Interviewer: What is the target?

Designer: A tail fiber protein, or possibly one domain of it. The site consists mostly of strands, with a short stretch of loop. Our binder is an antibody Fv. All structures here are computed, and the verdict on whether a mutation strengthens, weakens or maintains binding comes from calculation too, not measurement.

Interviewer: The target sequence is: MLQDEITVKGRLSIVLIDQLGLVKEEHDFDNLVVTTGKGYIASRMKDATATAMSHMAVGTGTTAADVAQTALVTEANRQALTSTAVSGGDVTYSATFGNGQGTGALTEAAILNASSGGTMLCRTVFSVINKGANDTLAITWTVTVS

The starting Fv is: VH: QVQLKESGPGLVAPSQSLSITCTVSGFSLLDYRVNWVRQPPGKGLEWLGMISRSGSTDYNSALKSRLSISKDNSKSQVFLKMNSLHTDDTARYYCARSTIVKGFYWGQGTTLTVSS VL: DIQMTQSPASLSASVGETVTITCRASGNLLKLVAWYQQKQGKSPQLLVYYASQLADGVPSRFSGSGSGTQYSLKINSLQPEDFGSYYCQHNFGFPPTFGGGTKLEIK

Co-folded model of the target and the binder:
């Protein structure tokens, strides 16, 4: 039995762009279940010793979101965040995955505080997005704490 | 034919609340985001917030404590509420539909004057 | 937040001239840029989306270009009805932001 202190929801805005610059897909995934790391949150409530979130990762794992998870199930690629914002109980993260970055049947995303390894703040699972090697994937992820 | 039409009170006293209704036709609120933008006289455009296709909302962080956006898909209406009005809130208020890629398609706007 | 720096703030030109308005972003916009025209007393109207795609009904003398952090709107053979204000905008990253605007006046 897992203890869940915070209810978190997510919205992902996604654009998939082909090598010619044409938009292949655009998606608004809403009301997604977001798993959060209680240890990281507690550490940041105590002080600023834990490193701030800096990266978004995408992967091909399909396992449903579960509070015990500390990483993506099958990480495909990780990129530095291009922007972050906080507004009340919402945090918004953006990242871009270019050529060769995350090729595959993407179904999961996470926010982490390192370019590899590190601590995962949150993870979500979504309907498949098939990224080709020459596609660009742009993601804006709004996480609402309630 | 795509249309958005804003309807609001025109003149409101300071400290009161604003309610503006955006009535849309020619498209479904299930297919497009709707944004609210304002423009003070002689000034540029300021994004206020958005309601997504599924009804989730985002707000301009400087104004979030005073804003509420909602919609009624069956009536093709989007609502903006703004509390605790100041004279600096005097502006033309627009609703605009969008998708991630296709930019904003604007309503005609409605003018709000905040004056005692 | 991604900031949009639009230049020039104002511009005077004669009918028949070609003008270019630029917009620089603080981060890569992946061509997710729109341009709007606003005539005095009217609402903004979409001219260009996705950096270079003309909106329906927009005359071909308008064109958009750019990638990454630098985008431009060009108006060839300026007509009297083209005066007004022009805005660039991104609407993918949060929050959406507009450039400061360019007021185009006809000499």
């Amino acid at each position: 039995m897992l203890q869940d202190e915070i209810t978190v929801k997510g919205r992902l805005s996604i654009v998939l762009i082909d090598q010619l610059g044409l938009v292949k897909e655009e998606h608004d995934f809403d009301n997604l279940v977001v798993t959060t790391g209680k240890g990281y949150i507690a550490s940041r409530m105590k002080d600023a010793t834990a490193t701030a979130m800096s990266h978004m990762a995408v992967g091909t794992g399909t396992t449903a979101a579960d509070v015990a998870q500390t990483a993506l199930v099958t990480e495909a690629n990780r990129q530095a965040l291009t922007s972050t914002a906080v507004s009340g109980g919402d945090v918004t993260y953006s990242a871009t995955f270019g050529n060769g970055q995350g090729t595959g049947a993407l179904t999961e995303a996470a926010i982490l505080n390192a370019s590899s390894g590190g601590t995962m703040l949150c993870r979500t699972v979504f309907s498949v997005i098939n990224k080709g090697a020459n596609d660009t994937l742009a993601i804006t992820w709004t996480v609402t704490v309630s | 034919q795509v249309q958005l039409k804003e309807s609001g009170p025109g003149l409101v006293a300071p400290s009161q609340s604003l309610s503006i209704t955006c009535t849309v036709s020619g498209f479904s609120l299930l297919d497009y985001r709707v944004n609210w933008v304002r423009q003070p006289p002689g000034k540029g455009l300021e994004w206020l917030g958005m309601i997504s296709r599924s009804g989730s909302t985002d707000y301009n962080s400087a104004l979030k404590s005073r804003l509420s956006i909602s919609k009624d898909n069956s009536k093709s209406q989007v609502f903006l509420k703004m509390n605790s009005l100041h004279t600096d809130d005097t502006a033309r208020y627009y609703c605009a539909r969008s998708t991630i890629v296709k930019g904003f398609y604007w309503g005609q706007g409605t003018t709000l004057t905040v004056s005692s | 937040d991604i900031q949009m720096t639009q230049s020039p703030a104002s511009l005077s030109a004669s009918v028949g001239e070609t003008v270019t308005i630029t917009c620089r972003a603080s981060g890569n916009l992946l061509k997710l840029v729109a341009w709007y025209q606003q005539k005095q007393g009217k609402s903004p109207q979409l001219l260009v989306y996705y950096a270079s795609q003309l909106a329906d009904g927009v005359p071909s003398r308008f064109s958009g270009s750019g990638s990454g952090t630098q985008y431009s709107l060009k108006i060839n053979s300026l007509q009297p009805e083209d005066f007004g204000s022009y805005y660039c905008q991104h609407n993918f990253g949060f929050p959406p932001t507009f450039g400061g605007g360019t007021k185009l006046e006809i000499k």

How do you label residues?

Designer: Sequentially along each chain, with no antibody numbering scheme. Binder residues carry VH or VL, and all others belong to the target.

Interviewer: What does VH S54A/D58N do?

Designer: It is predicted to be harmless. VH Ala54 lacks the serine hydroxyl but hydrogen-bonds to Asp30 through its backbone. VH Asn58 trades a salt bridge with Arg11 for a hydrogen bond and removes a negative charge near Asp90, effects that may cancel. The starting design stays as the reference, the best so far, against which each mutant is built and judged.

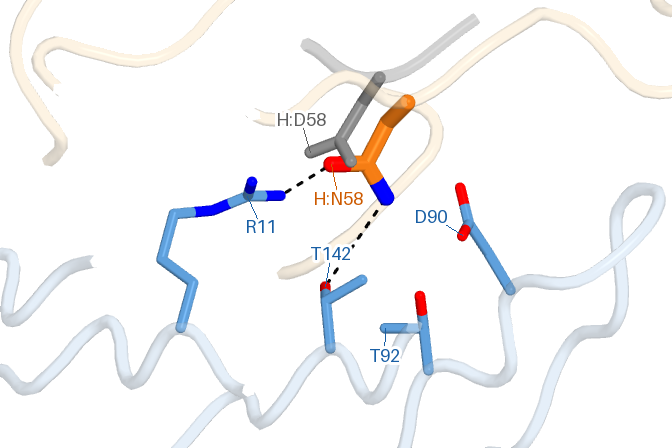
VH D58N beside Arg11 and Asp90, with the old side chain gray, the new one orange and target residues blue. Only one of the repeated predictions is pictured each time, with dashes for its possible hydrogen bonds; the text goes by what most predictions agree on, which may be fewer bonds.

Interviewer: And VH S54A/I100L with VL L30P?

Designer: That mutant is predicted to be harmful, so it is dropped. The pose shifts, and this time VH Ala54 loses Asp30. VH Leu100 keeps the backbone hydrogen bond to Glu26 but packs against Ser13 and Thr140 instead of Ser13 and Val15. VL Pro30 meets Ser94. Since S54A was tolerated before, the other mutations or the combination seem likelier causes.

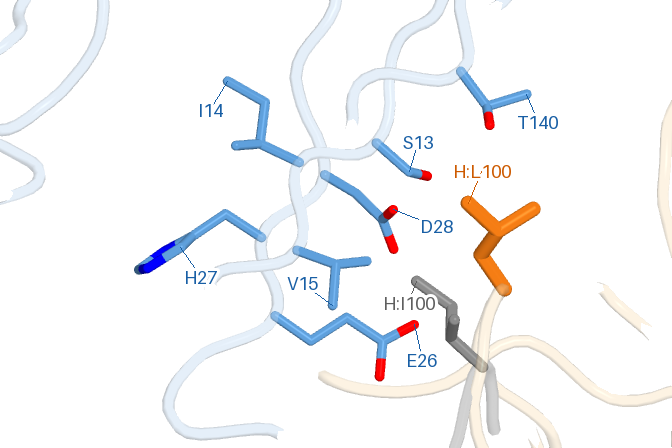
VH I100L with Ser13, Val15, Glu26 and Thr140.

Interviewer: How about VH R33K/S56N with VL Y50I?

Designer: Together they are predicted to be harmless, and the reference stands. VH Lys33 gives up the arginine's bonds to Ser13 and Asp28, but also its close approach to positively charged Arg11, which may compensate. VH Asn56 rests against Arg11 where serine made a hydrogen bond. VL Ile50 loses Gly21 and keeps Val23.

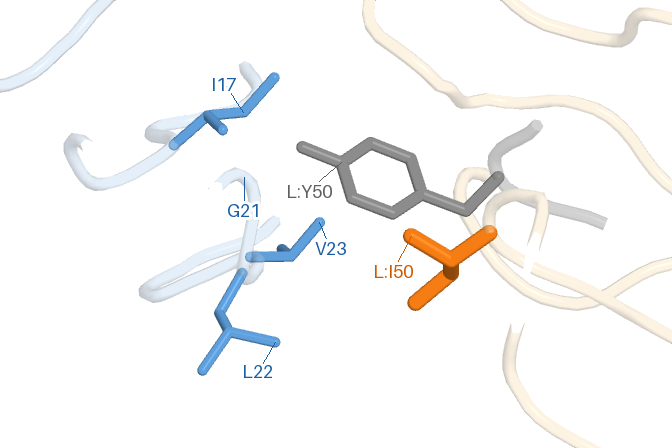
VL Y50I near Gly21 and Val23.

Interviewer: What happens with VH S52N and VL Y50F?

Designer: Again the pair is predicted to be harmless, leaving the reference unchanged. VH Asn52 preserves the hydrogen bond to Asp30. Without a hydroxyl, VL Phe50 cannot bond to the Gly21 backbone, but its ring lies against Ile17 and Val23. That bond looks dispensable.

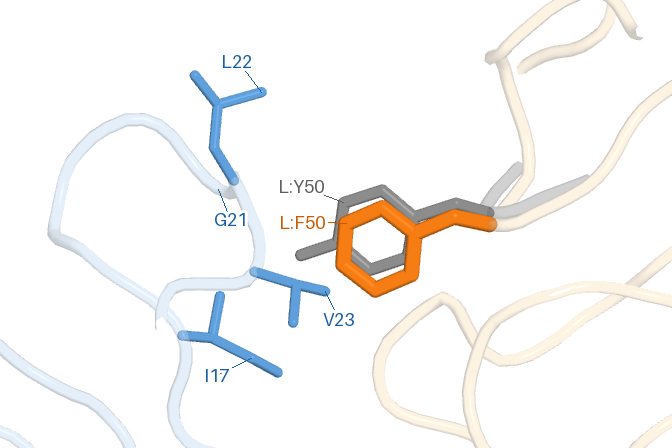
VL Y50F with Ile17, Gly21 and Val23.

Interviewer: And VH S52A/S56G/I100M?

Designer: This is predicted to be very harmful and is discarded. No reliable pose emerges, so I can only reason from the old contacts. The hydroxyls that bonded to Asp30 and Arg11 both go, while flexible methionine replaces the branched side chain on Ser13 and Val15. Any of these could matter.

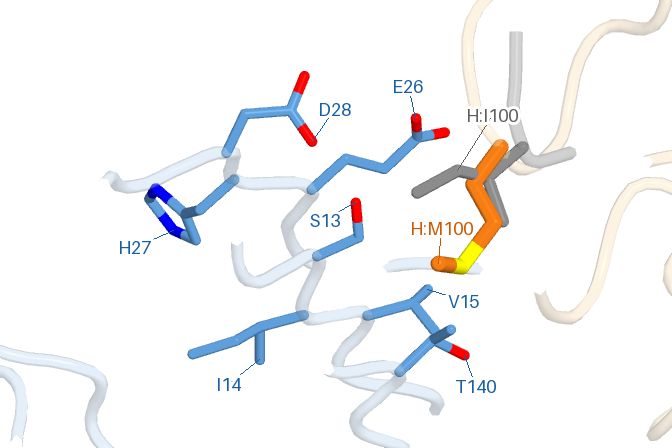
VH I100M with Ser13, Val15 and Glu26.

Interviewer: What about VH R53K/S54D/D58Y?

Designer: The trio is predicted to be harmful, and the reference stays. VH Asp54 gains a hydrogen bond to Asn31 but puts a negative charge beside Asp30, and VH Ser52 loses its bond there. VH Lys53 only grazes Asp28, while VH Tyr58 packs against Arg11 and Thr142, so both former salt bridges disappear. Charge repulsion is a plausible contributor, though it isn't isolated.

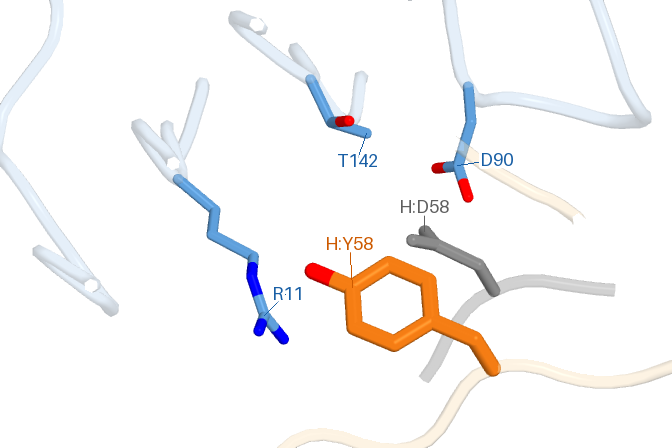
VH D58Y with Arg11, Asp90 and Thr142.

Interviewer: How does VH T99V with VL Y50Q fare?

Designer: It is predicted to be harmless, so we keep the reference. VH Val99 settles against Glu26, which threonine hardly reached. VL Gln50 loses Gly21 but retains Val23. Aliphatic, aromatic and polar replacements have now all kept that contact, suggesting a forgiving position.

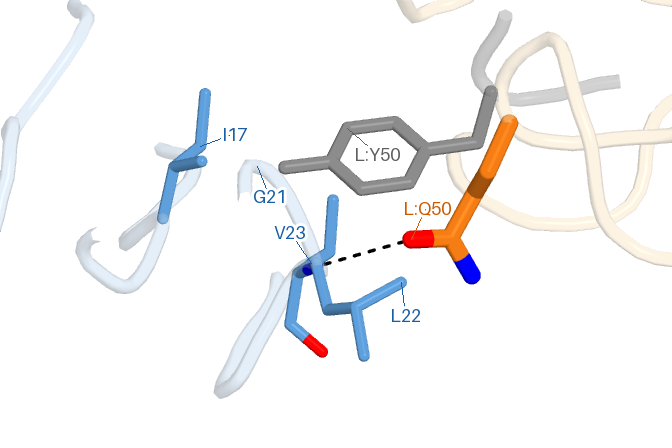
VL Y50Q beside Gly21 and Val23.

Interviewer: And VH G55R/S56K?

Designer: Those are predicted to be severely harmful and are set aside. The complex cannot be placed with confidence. VH Gly55 had no lasting contact, but VH Ser56 bonded to Arg11, so added positive charges may repel that arginine. Replacing glycine could also strain the loop.

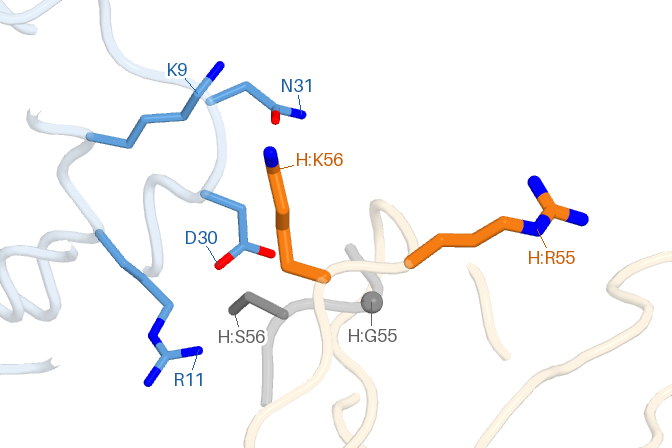
VH G55R/S56K near Lys9, Arg11 and Asp30.

Interviewer: What of VH V101R with VL G93S/F94Y?

Designer: The combination is predicted to be very harmful, with no trustworthy pose, and is not kept. VH Val101 sat against Val23 and Glu26, where arginine may be too bulky despite its complementary charge. Both VL positions had only marginal contacts, which explain little.

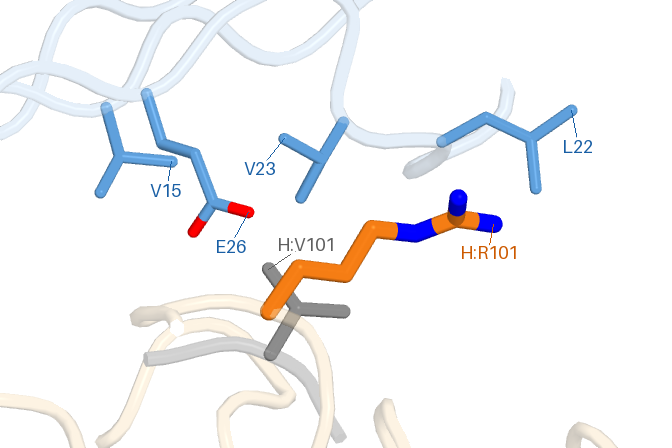
VH V101R with Val15, Val23 and Glu26.

Interviewer: And VH R33P with VL L32F/F94I?

Designer: This too is predicted to be strongly harmful, and the reference holds. The binding mode is unresolved. Proline cannot reproduce the bonds from VH Arg33 to Ser13 and Asp28. Lysine lost those without penalty, though, so I would sooner suspect backbone distortion or the VL mutations, whose original side chains merely brushed the target.

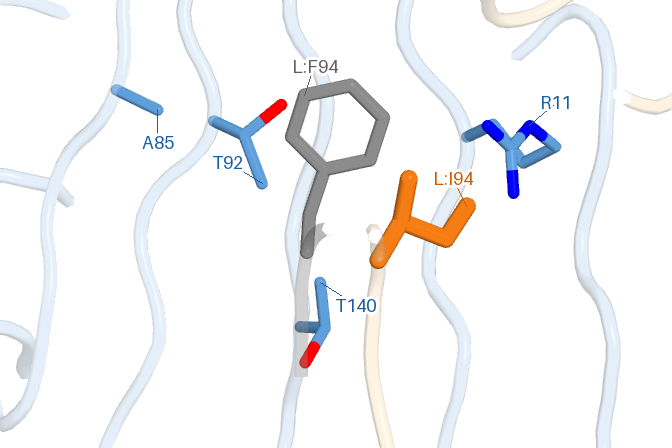
VL F94I, laid onto the reference pose, with Arg11, Ala85, Thr92 and Thr140.

Interviewer: What does VH R53K/V101T with VL F94Y do?

Designer: It is predicted to be helpful and becomes the reference. The pose shifts. VH Thr101, shaped like valine but bearing a hydroxyl, keeps Val23, adds Val15, and hydrogen-bonds to Glu26 through both side chain and backbone. VH Lys53 bonds to the Asp28 backbone in place of the salt bridge, and VL Tyr94 now leans on Arg11. Threonine is an appealing explanation, but no mutant tests it alone. R53K and F94Y each appeared in a mutant predicted to be harmful, so context evidently matters.

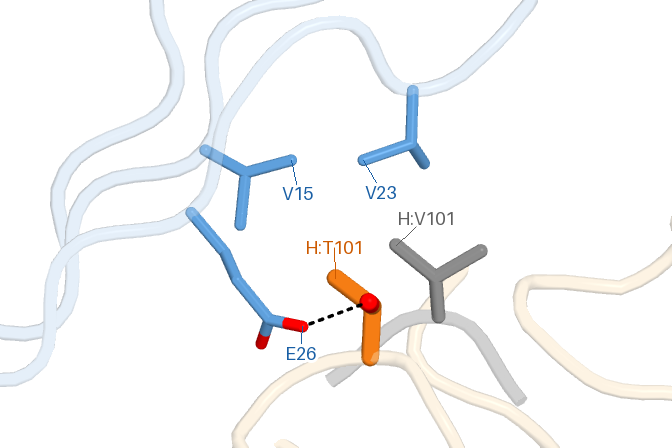
VH V101T with Val15, Val23 and Glu26.

Interviewer: From there, what about VH S52K/I100N?

Designer: That is predicted to be very harmful and is dropped. There is no dependable pose. VH Ser52 bonded to Asp30, and lysine may be too long for that spot. VH Ile100 lay across Ser13, Glu26, His27 and Asp28, packing that polar asparagine might not sustain.

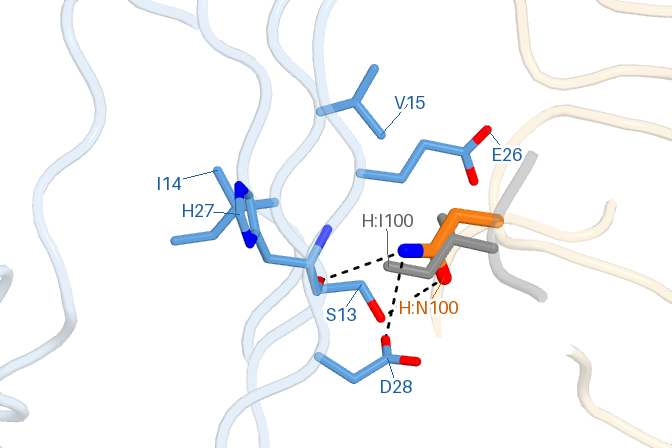
VH I100N with Ser13, Glu26, His27 and Asp28.

Interviewer: And VL L30E/Q53N?

Designer: The pair is predicted to be helpful, giving a new reference. VL Leu30 rested on Thr96, whereas glutamate hydrogen-bonds to Thr82 and Ser83 and packs against Ser94. A carboxylate suits this hydroxyl-rich patch. VL Gln53 was barely in contact, but the shorter asparagine bonds to the backbones of Gly21 and Val23 and meets Leu22. VL Tyr49 also gains Val23. Either mutation could supply the benefit.

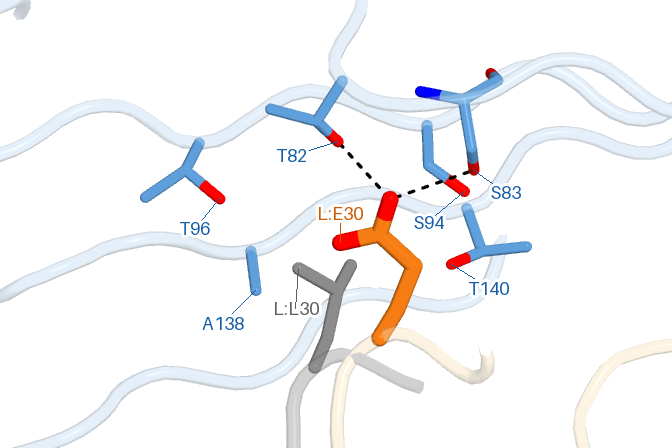
VL L30E with Thr82, Ser83, Ser94 and Thr96.

Interviewer: How about VH K102R/G103I with VL P96N?

Designer: This mutant is predicted to be helpful and takes over as the reference. VH Arg102 forms a salt bridge with Glu26, which lysine scarcely reached, although VH Thr101 loses Val23. The other two positions make no persistent target contact before or after. The bridge is the visible candidate, but they could contribute by reshaping the loops.

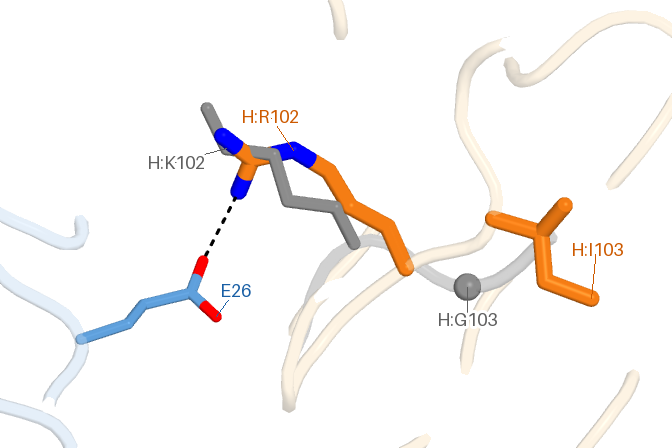
VH K102R/G103I with Glu26.

Interviewer: Which design is best overall?

Designer: That one, combining VH R53K/V101T/K102R/G103I with VL L30E/Q53N/F94Y/P96N. It is predicted to bind far better than the start, with a confidently modelled interface.

Its sequence is: VH: QVQLKESGPGLVAPSQSLSITCTVSGFSLLDYRVNWVRQPPGKGLEWLGMISKSGSTDYNSALKSRLSISKDNSKSQVFLKMNSLHTDDTARYYCARSTITRIFYWGQGTTLTVSS VL: DIQMTQSPASLSASVGETVTITCRASGNLEKLVAWYQQKQGKSPQLLVYYASNLADGVPSRFSGSGSGTQYSLKINSLQPEDFGSYYCQHNFGYPNTFGGGTKLEIK

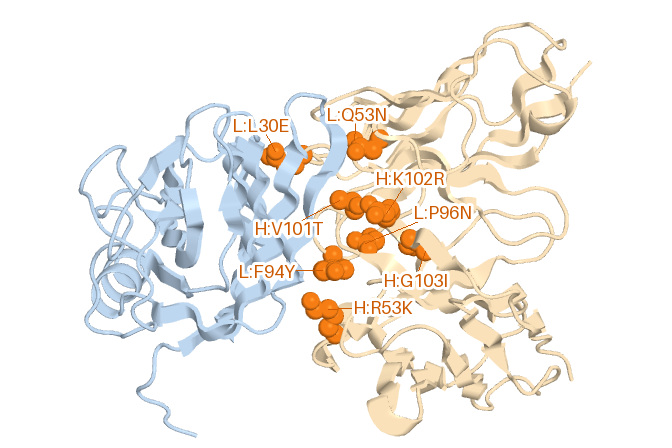
The final complex, with the target pale blue, the binder pale orange and side chains that differ from the start as orange spheres.

Interviewer: So what does this target want?

Designer: The predictions favor surrounding its acidic Glu26, Asp28 and Asp30 with hydrogen-bond donors and well-placed positive charges. Around Glu26, that means VH Ile100 for packing, Thr101 for hydrogen bonds and Arg102 for a salt bridge. VH Arg33 and Lys53 serve Asp28, while small polar residues at VH 52 and 54 suit Asp30. Arg11 pairs with VH Asp58 and VL Tyr94.

Elsewhere they favor VL Glu30 against Thr82 and Ser83, VL Asn53 along the exposed backbone around Leu22, and VL Phe92 against Thr92 and Thr140. VL 50 accepts varied side chains that reach Val23.

They argue against replacing VH Ile100, adding positive charge near Arg11 or negative charge beside Asp30, and putting proline at VH 33 or long basic residues at VH 52 and 101. Each warning comes from combined mutations, so the individual blame remains an inference.